The starting design was a 77-residue helical minibinder set against an HTH araC/xylS-type domain-containing protein from Ruegeria.

Target: MPGQNAERRVDIVALTDVVDALVRDGRATIQSVAKEMGMSSRSLQRYLAVSGFTFSDIRNQAVNHAAMTMLTHSELSIAAVSKRLGYNNPSSFTRAFVRWNGATPGIYRRQMLKKKS

Starting binder: MAYERILEIAKRIAKNASEESREMAEFSLEFIKERIESGDASPRFLRQQFLNFFFLGGRHPLSLEEFAKLLEEILER

Co-folded model of the target and the binder:
């Protein structure tokens, strides 16, 4: 069996690349990701469940990655970052970001700027 | 302790992050260390943090399934 690249075995690198791209366009659903991976939605959900994850887990970490990237590498406001990632309001985004990273988006950005100096 | 192995793996993954992602990887590694030291690093937290590392652009030596099994073995008992 090929390692992580076989069609019947999910390649985590390919999965994260697909989800990351689709999240940035607000199009990351189980259906769209499974289509890009060449598999059914049920098969993708089953693979993730065996590994202890839901699709929501994967999507949320892709959103977190996009958030960390925008906060680190852009001057977008927290509200603009939140809106780009599909949140209805900045408060919901902030709560999710704190859950994922242990700091608010503002504190995170400040810490990243401080490391550059 | 079982967490030392987890930290070693996280450090290896962070070293494989791109230069542009290195600061983000280092932030995430420090967060993991903090939660382990405070006793708040549940298996779910650790799985989510390692999933985050797969998005940081490095190639990882473990599949998602292999990581889940390793985590189960380390935290069992």
């Amino acid at each position: 069996m090929p390692g992580q690249n076989a069609e019947r075995r999910v390649d985590i690198v390919a999965l994260t690349d697909v989800v990351d791209a689709l999240v940035r366009d607000g199009r990351a659903t189980i259906q769209s990701v499974a289509k890009e991976m060449g598999m059914s939605s049920r098969s993708l959900q089953r693979y993730l469940a065996v590994s202890g994850f839901t699709f929501s887990d994967i999507r949320n970490q892709a959103v977190n990655h996009a958030a960390m990237t925008m906060l680190t590498h852009s001057e977008l406001s927290i509200a603009a970052v939140s809106k780009r990632l599909g949140y209805n309001n900045p408060s919901s985004f902030t709560r999710a970001f704190v859950r994922w990273n242990g700091a608010t988006p503002g504190i995170y950005r400040r810490q990243m700027l401080k490391k550059k100096s | 302790m079982a967490y030392e192995r987890i930290l070693e793996i996280a450090k290896r993954i962070a070293k494989n992050a791109s230069e542009e992602s290195r600061e983000m990887a280092e932030f995430s590694l420090e967060f993991i260390k903090e939660r382990i030291e405070s006793g708040d690093a549940s298996p779910r937290f650790l799985r989510q943090q390692f999933l985050n590392f797969f998005f940081l652009g490095g190639r990882h030596p473990l599949s998602l399934e292999e990581f889940a099994k390793l985590l189960e073995e380390i935290l069992e008992r």

Binder helix 3 lay in the middle of the interface, with Leu51 against target Phe53, Asp57, Ile58 and Gln61, and its neighbours Phe54 and Phe55 around target Thr16. Helix 2 placed Met24 beside target Met68 and Phe27 beside target Tyr108, while helix 4 covered target Tyr47 and Ser51. All structures and binding outcomes here were predicted, and none was tested experimentally.

Round 1, Glu23→Asp/Met24→Gln, left predicted binding about the same. Gln24 kept the contact with target Met68, hydrogen-bonded to target Thr69 and lost target Thr72, while Asp23 stayed peripheral. The new bond may have offset the lost packing. The starting design remained the baseline.

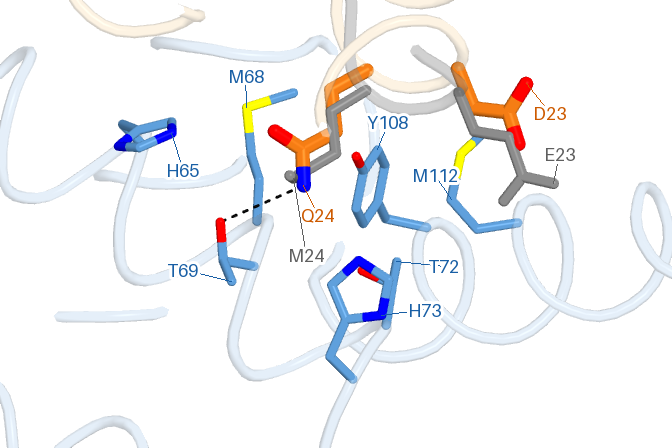
Glu23→Asp/Met24→Gln near target Met68, Thr69 and Met112, with old side chains gray, new ones orange and target residues blue. Throughout, dashed lines are the polar contacts of just the one model drawn; the discussion ignores those that don't recur across predictions.

Round 2, Phe27→Tyr/Leu51→Lys, was predicted to bind more weakly. Tyr27 hydrogen-bonded to target Gln111 but left target Asn101. Lys51 formed a salt bridge with target Asp57 while losing target Ile58 and Gln61, and binder Phe55 also lost some packing. The charge pair probably repaid too little of leucine's fit, though either mutation could have been responsible.

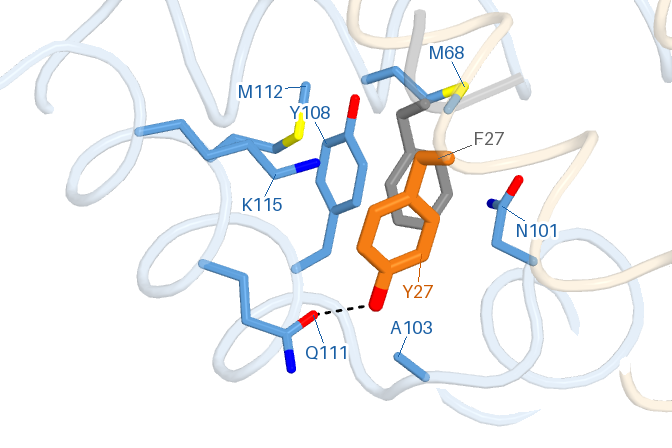
Phe27→Tyr among target Asn101, Tyr108, Gln111 and Met112.

In round 3, Glu23→Tyr/Arg47→Tyr underperformed in silico. Tyr23 leaned on target Lys116, and Tyr47 kept arginine's contact with target Phe53 while adding a hydrogen bond to target Asp57. However, binder Leu51 lost target Ile58 and binder Phe54 lost target Ile12, suggesting that gains at the rim cost central packing.

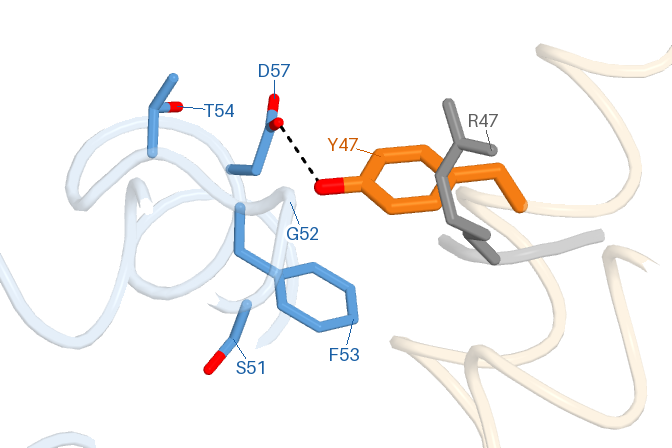
Arg47→Tyr beside target Phe53 and Asp57.

Round 4 brought Leu51→Glu/Phe55→Leu, which was expected to reduce affinity sharply. No reliable binding arrangement emerged, so the new contacts were unknown. Plausibly, glutamate put a negative charge against target Asp57 just as the aromatic ring spanning target Thr16, Gln61 and His65 was removed.

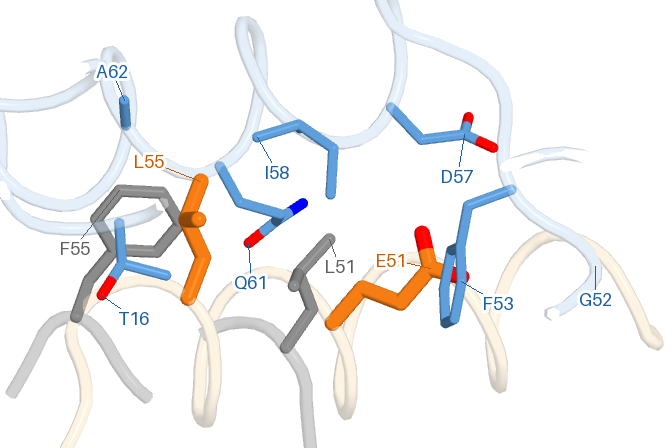
Leu51→Glu/Phe55→Leu laid onto the earlier design's pose, near target Thr16, Phe53, Asp57 and Gln61.

Round 5, Glu20→Asp/Glu65→Ala, made little difference to predicted affinity. Binder position 20 kept its hydrogen bond to target His73, a backbone interaction that need not depend on side-chain length. Ala65 gave up glutamate's contact with target Tyr47, which appeared dispensable.

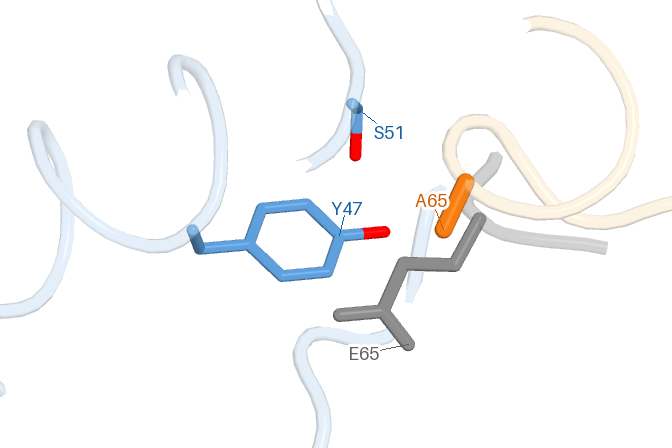
Glu65→Ala next to target Tyr47 and Ser51.

With Glu26→Tyr/Arg47→Ile in round 6, the design was predicted to bind more weakly. Glu26 had grazed target Lys115, whereas Tyr26 found no stable partner. Ile47 still met target Phe53, and contacts appeared elsewhere, including a salt bridge from binder Arg59 to target Asp17. The contacts did not explain the decline.

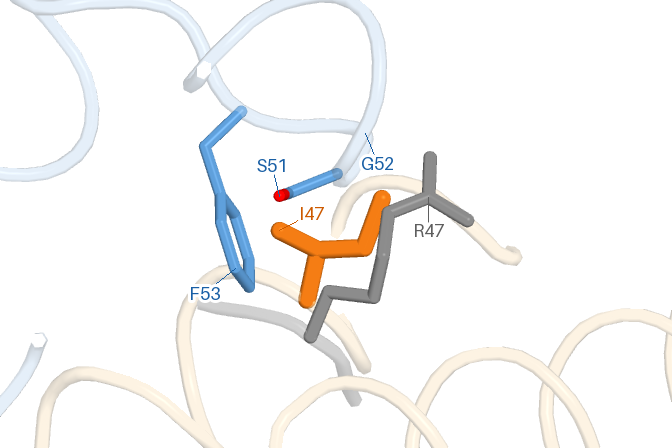
Arg47→Ile by target Ser51, Gly52 and Phe53.

Round 7, Glu23→Ile/Asn52→Asp, was expected to reduce affinity. Ile23 settled against target Met112 and Lys115, which glutamate had only brushed. Asp52 stayed loosely beside target Gln61 and Asn64 but left target Met68. An unpaired charge so near the interface may have been costly to strip of water.

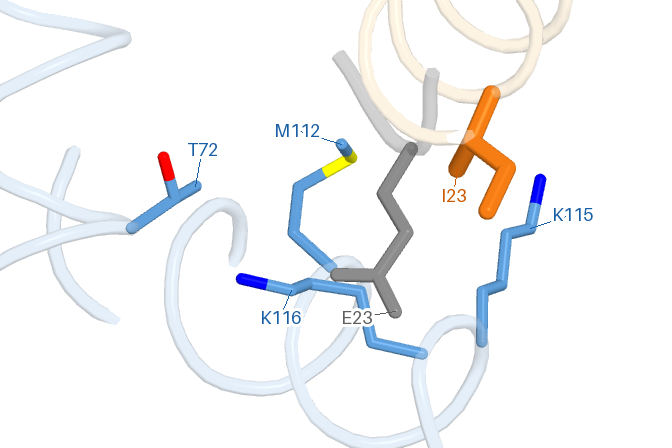
Glu23→Ile facing target Met112, Lys115 and Lys116.

Round 8, Gln48→Glu/Pro61→Glu, was predicted to bind more tightly. Gln48 had made only glancing contacts, but Glu48 formed a salt bridge with target Arg99, and binder Phe31 gained contact with target Trp100. Binder loop position 61 had no lasting target contact before or after. The salt bridge was the likelier cause, although it was not isolated. Both mutations entered the baseline.

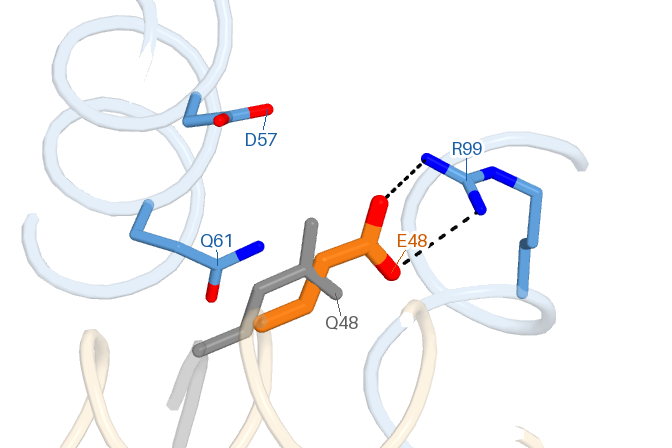
Gln48→Glu with target Asp57, Gln61 and Arg99.

In round 9, Met24→Leu/Arg59→Trp roughly matched the new baseline in silico and was not kept. Leu24 added target Thr69 to methionine's contacts, and Trp59 spread over target Ile12, Val13 and Thr16, a patch arginine had hardly reached. Binder Phe27 lost target Gln111. The added hydrophobic contact brought no evident net benefit.

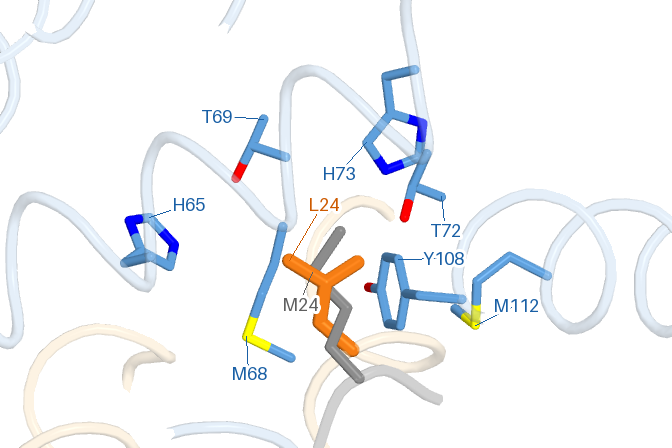
Met24→Leu against target Met68, Thr69 and Thr72.

Round 10, Glu48→Ser/Asn52→Thr, underperformed in silico. Both new side chains hydrogen-bonded to target Gln61, and Thr52 also to target Asn64, but the bridge to target Arg99 was gone. That suggested the charge pair was worth more than these neutral bonds, although replacing Asn52 may also have hurt.

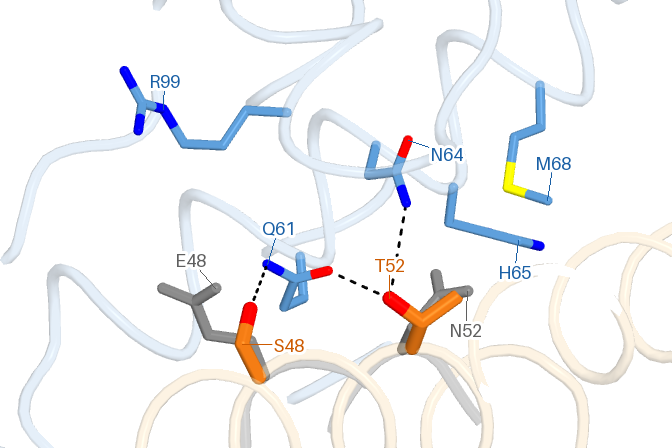
Glu48→Ser/Asn52→Thr near target Gln61, Asn64 and Arg99.

Round 11, Phe54→Arg/Ser63→Glu, left expected affinity essentially unchanged. Arg54 still lay against target Ile12, presumably through its aliphatic stem, while Glu63 lost serine's faint contact there. Binder Leu64 withdrew from target Tyr47, Ser51 and Phe53, but binder Phe50 reached that phenylalanine, perhaps compensating.

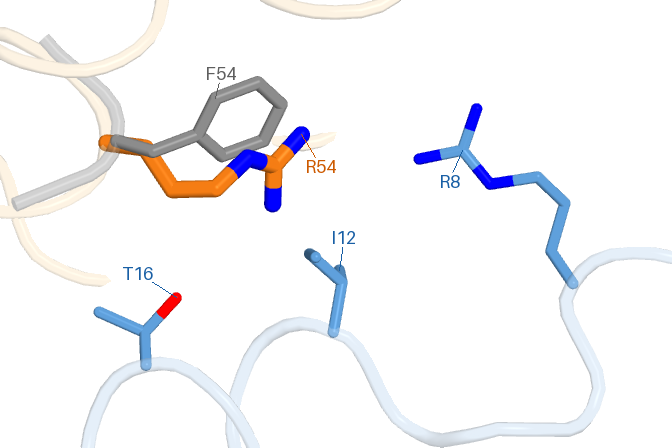
Phe54→Arg beside target Arg8, Ile12 and Thr16.

For round 12, Glu20→Gln/Met24→Glu was predicted to weaken binding. Both new residues hydrogen-bonded to target Thr69. Gln20, however, lost the hydrogen bond to target His73 and the salt bridge to target Lys116 that glutamate made in this baseline. Glu24 lost target Thr72 and put a charge beside target Met68. Since glutamine and leucine had been tolerated at binder position 24, either change in charge was a plausible cause.

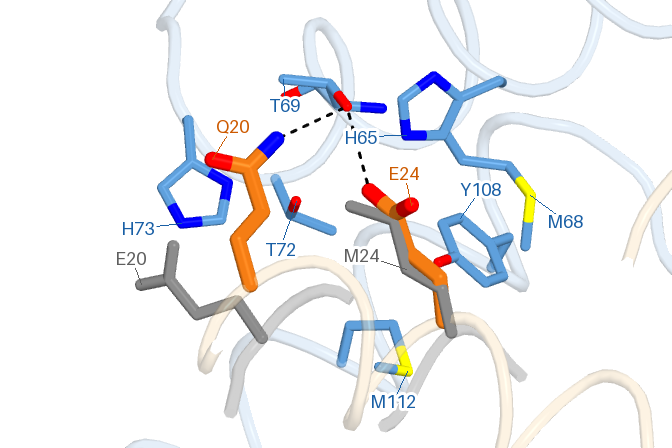
Glu20→Gln/Met24→Glu along target Met68, Thr69, Thr72 and His73.

Round 13, Phe27→Leu/Phe55→Met, performed about as well as the baseline in silico. Leu27 retained target Tyr108, Gln111 and Met112, and Met55 retained target Thr16, Gln61 and Ala62. Contacts with target Asn101 and His65 were among those lost, while binder Glu23 drew closer to target Met112 and Lys115. Neither site seemed to require an aromatic ring.

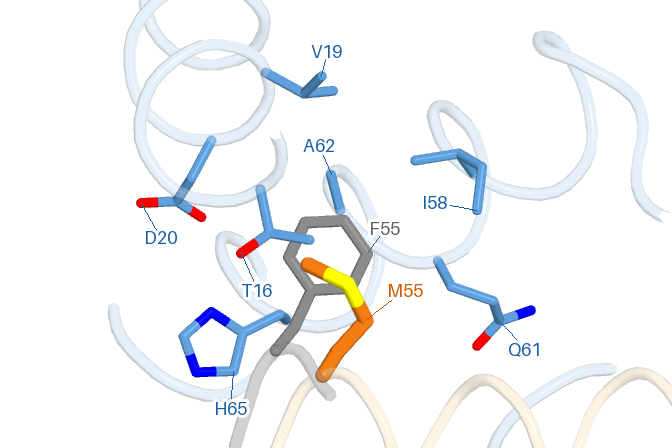
Phe55→Met among target Thr16, Gln61, Ala62 and His65.

Round 14, Glu23→Gly/His60→Lys, was expected to enhance affinity. Gly23 only skimmed target Met112 and Lys115, much as glutamate had. Lys60 lost histidine's slight contact with target Ile12, and binder Leu64 left target Tyr47. These contacts did not account for the gain, and neither mutation could be credited alone. Both joined the baseline.

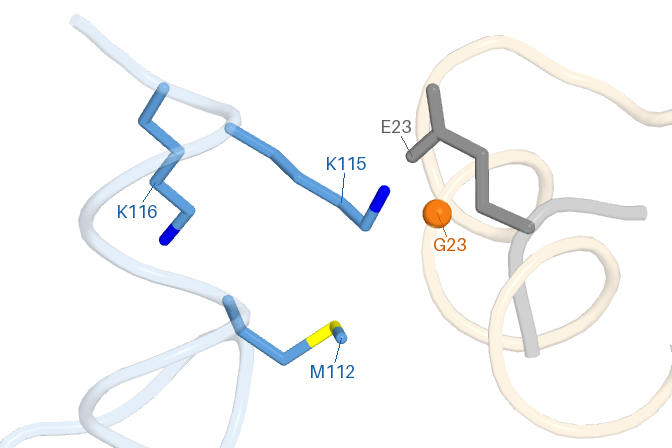
Glu23→Gly opposite target Met112, Lys115 and Lys116.

In round 15, Gly23→Trp/Glu26→Tyr gave no clear change in predicted binding. Trp23 rested against target Lys115, while Tyr26 gave up the salt bridge Glu26 now made with that lysine. The two effects may have cancelled, and the baseline stayed.

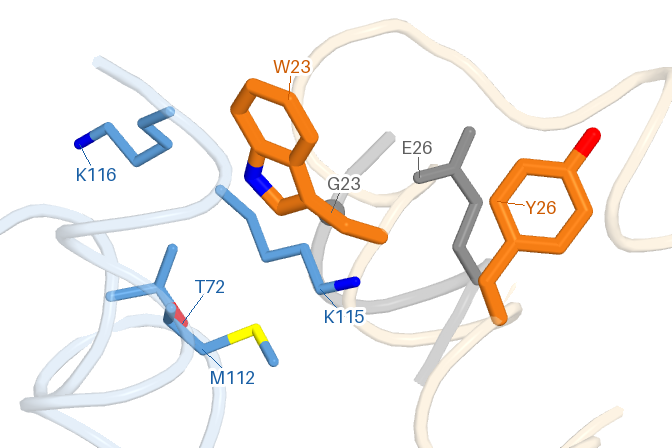
Gly23→Trp/Glu26→Tyr near target Met112 and Lys115.

Round 16, Leu51→Met/Arg59→Gln, was predicted to bind more weakly. Met51 kept leucine's other partners but lost target Ile58, and Gln59 traded a salt bridge with target Asp17 for contact with target Ile12. Farther away, binder Glu20 lost its backbone bond to target His73. Poorer central fit, the missing charge pair or both may have outweighed gains such as a bridge from binder Arg47 to target Asp57.

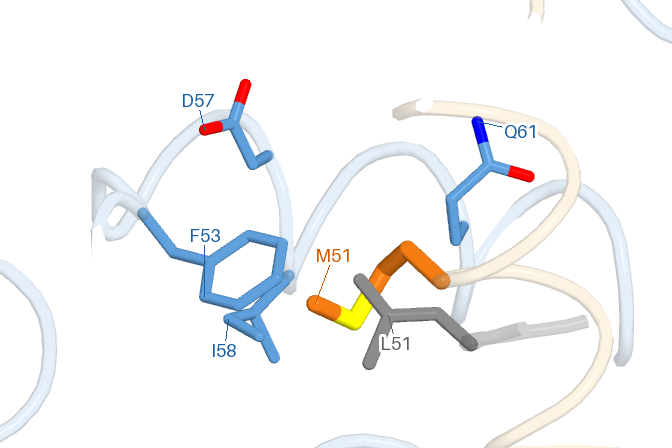
Leu51→Met against target Phe53, Asp57, Ile58 and Gln61.

The best design was the round 14 baseline, carrying Glu23→Gly/Gln48→Glu/His60→Lys/Pro61→Glu. It outperformed the start in silico by a wide margin, with a confidently predicted interface.

Final binder: MAYERILEIAKRIAKNASEESRGMAEFSLEFIKERIESGDASPRFLREQFLNFFFLGGRKELSLEEFAKLLEEILER

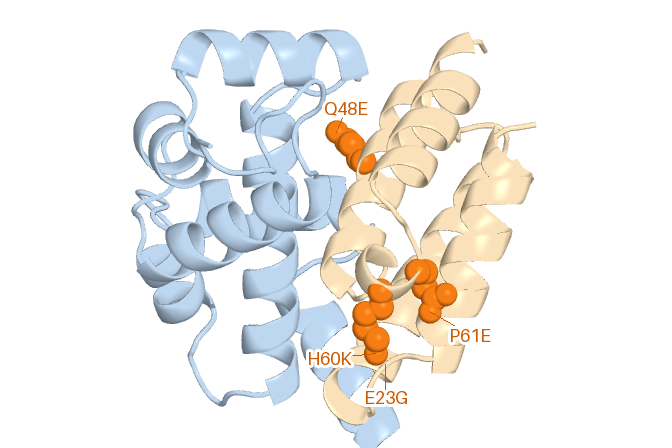
The final complex, with the target pale blue, the binder pale orange and side chains that differ from the start as orange spheres.

Overall, the predictions favored a hydrophobic centre bordered by complementary charges. On the binder, that meant leucine at 51 reaching target Ile58, and sizeable nonpolar residues at 27 and 55, supported by the unvaried Phe31. Position 24 accepted methionine, leucine or glutamine, and 54 tolerated arginine. Around that centre, the predictions favored an acid at 48 facing target Arg99. Binder Glu26 and Arg59 also formed salt bridges, though each was replaced without net loss in one pairing, and position 23 showed no simple size preference.

The changes to avoid were replacing binder Leu51, especially with a charged residue, putting acids at 24 or 52, and giving up Arg47 or Glu48, with the caveat that each was tested alongside another mutation. Extra hydrogen bonds or bulk at the rim did not reliably improve predicted binding.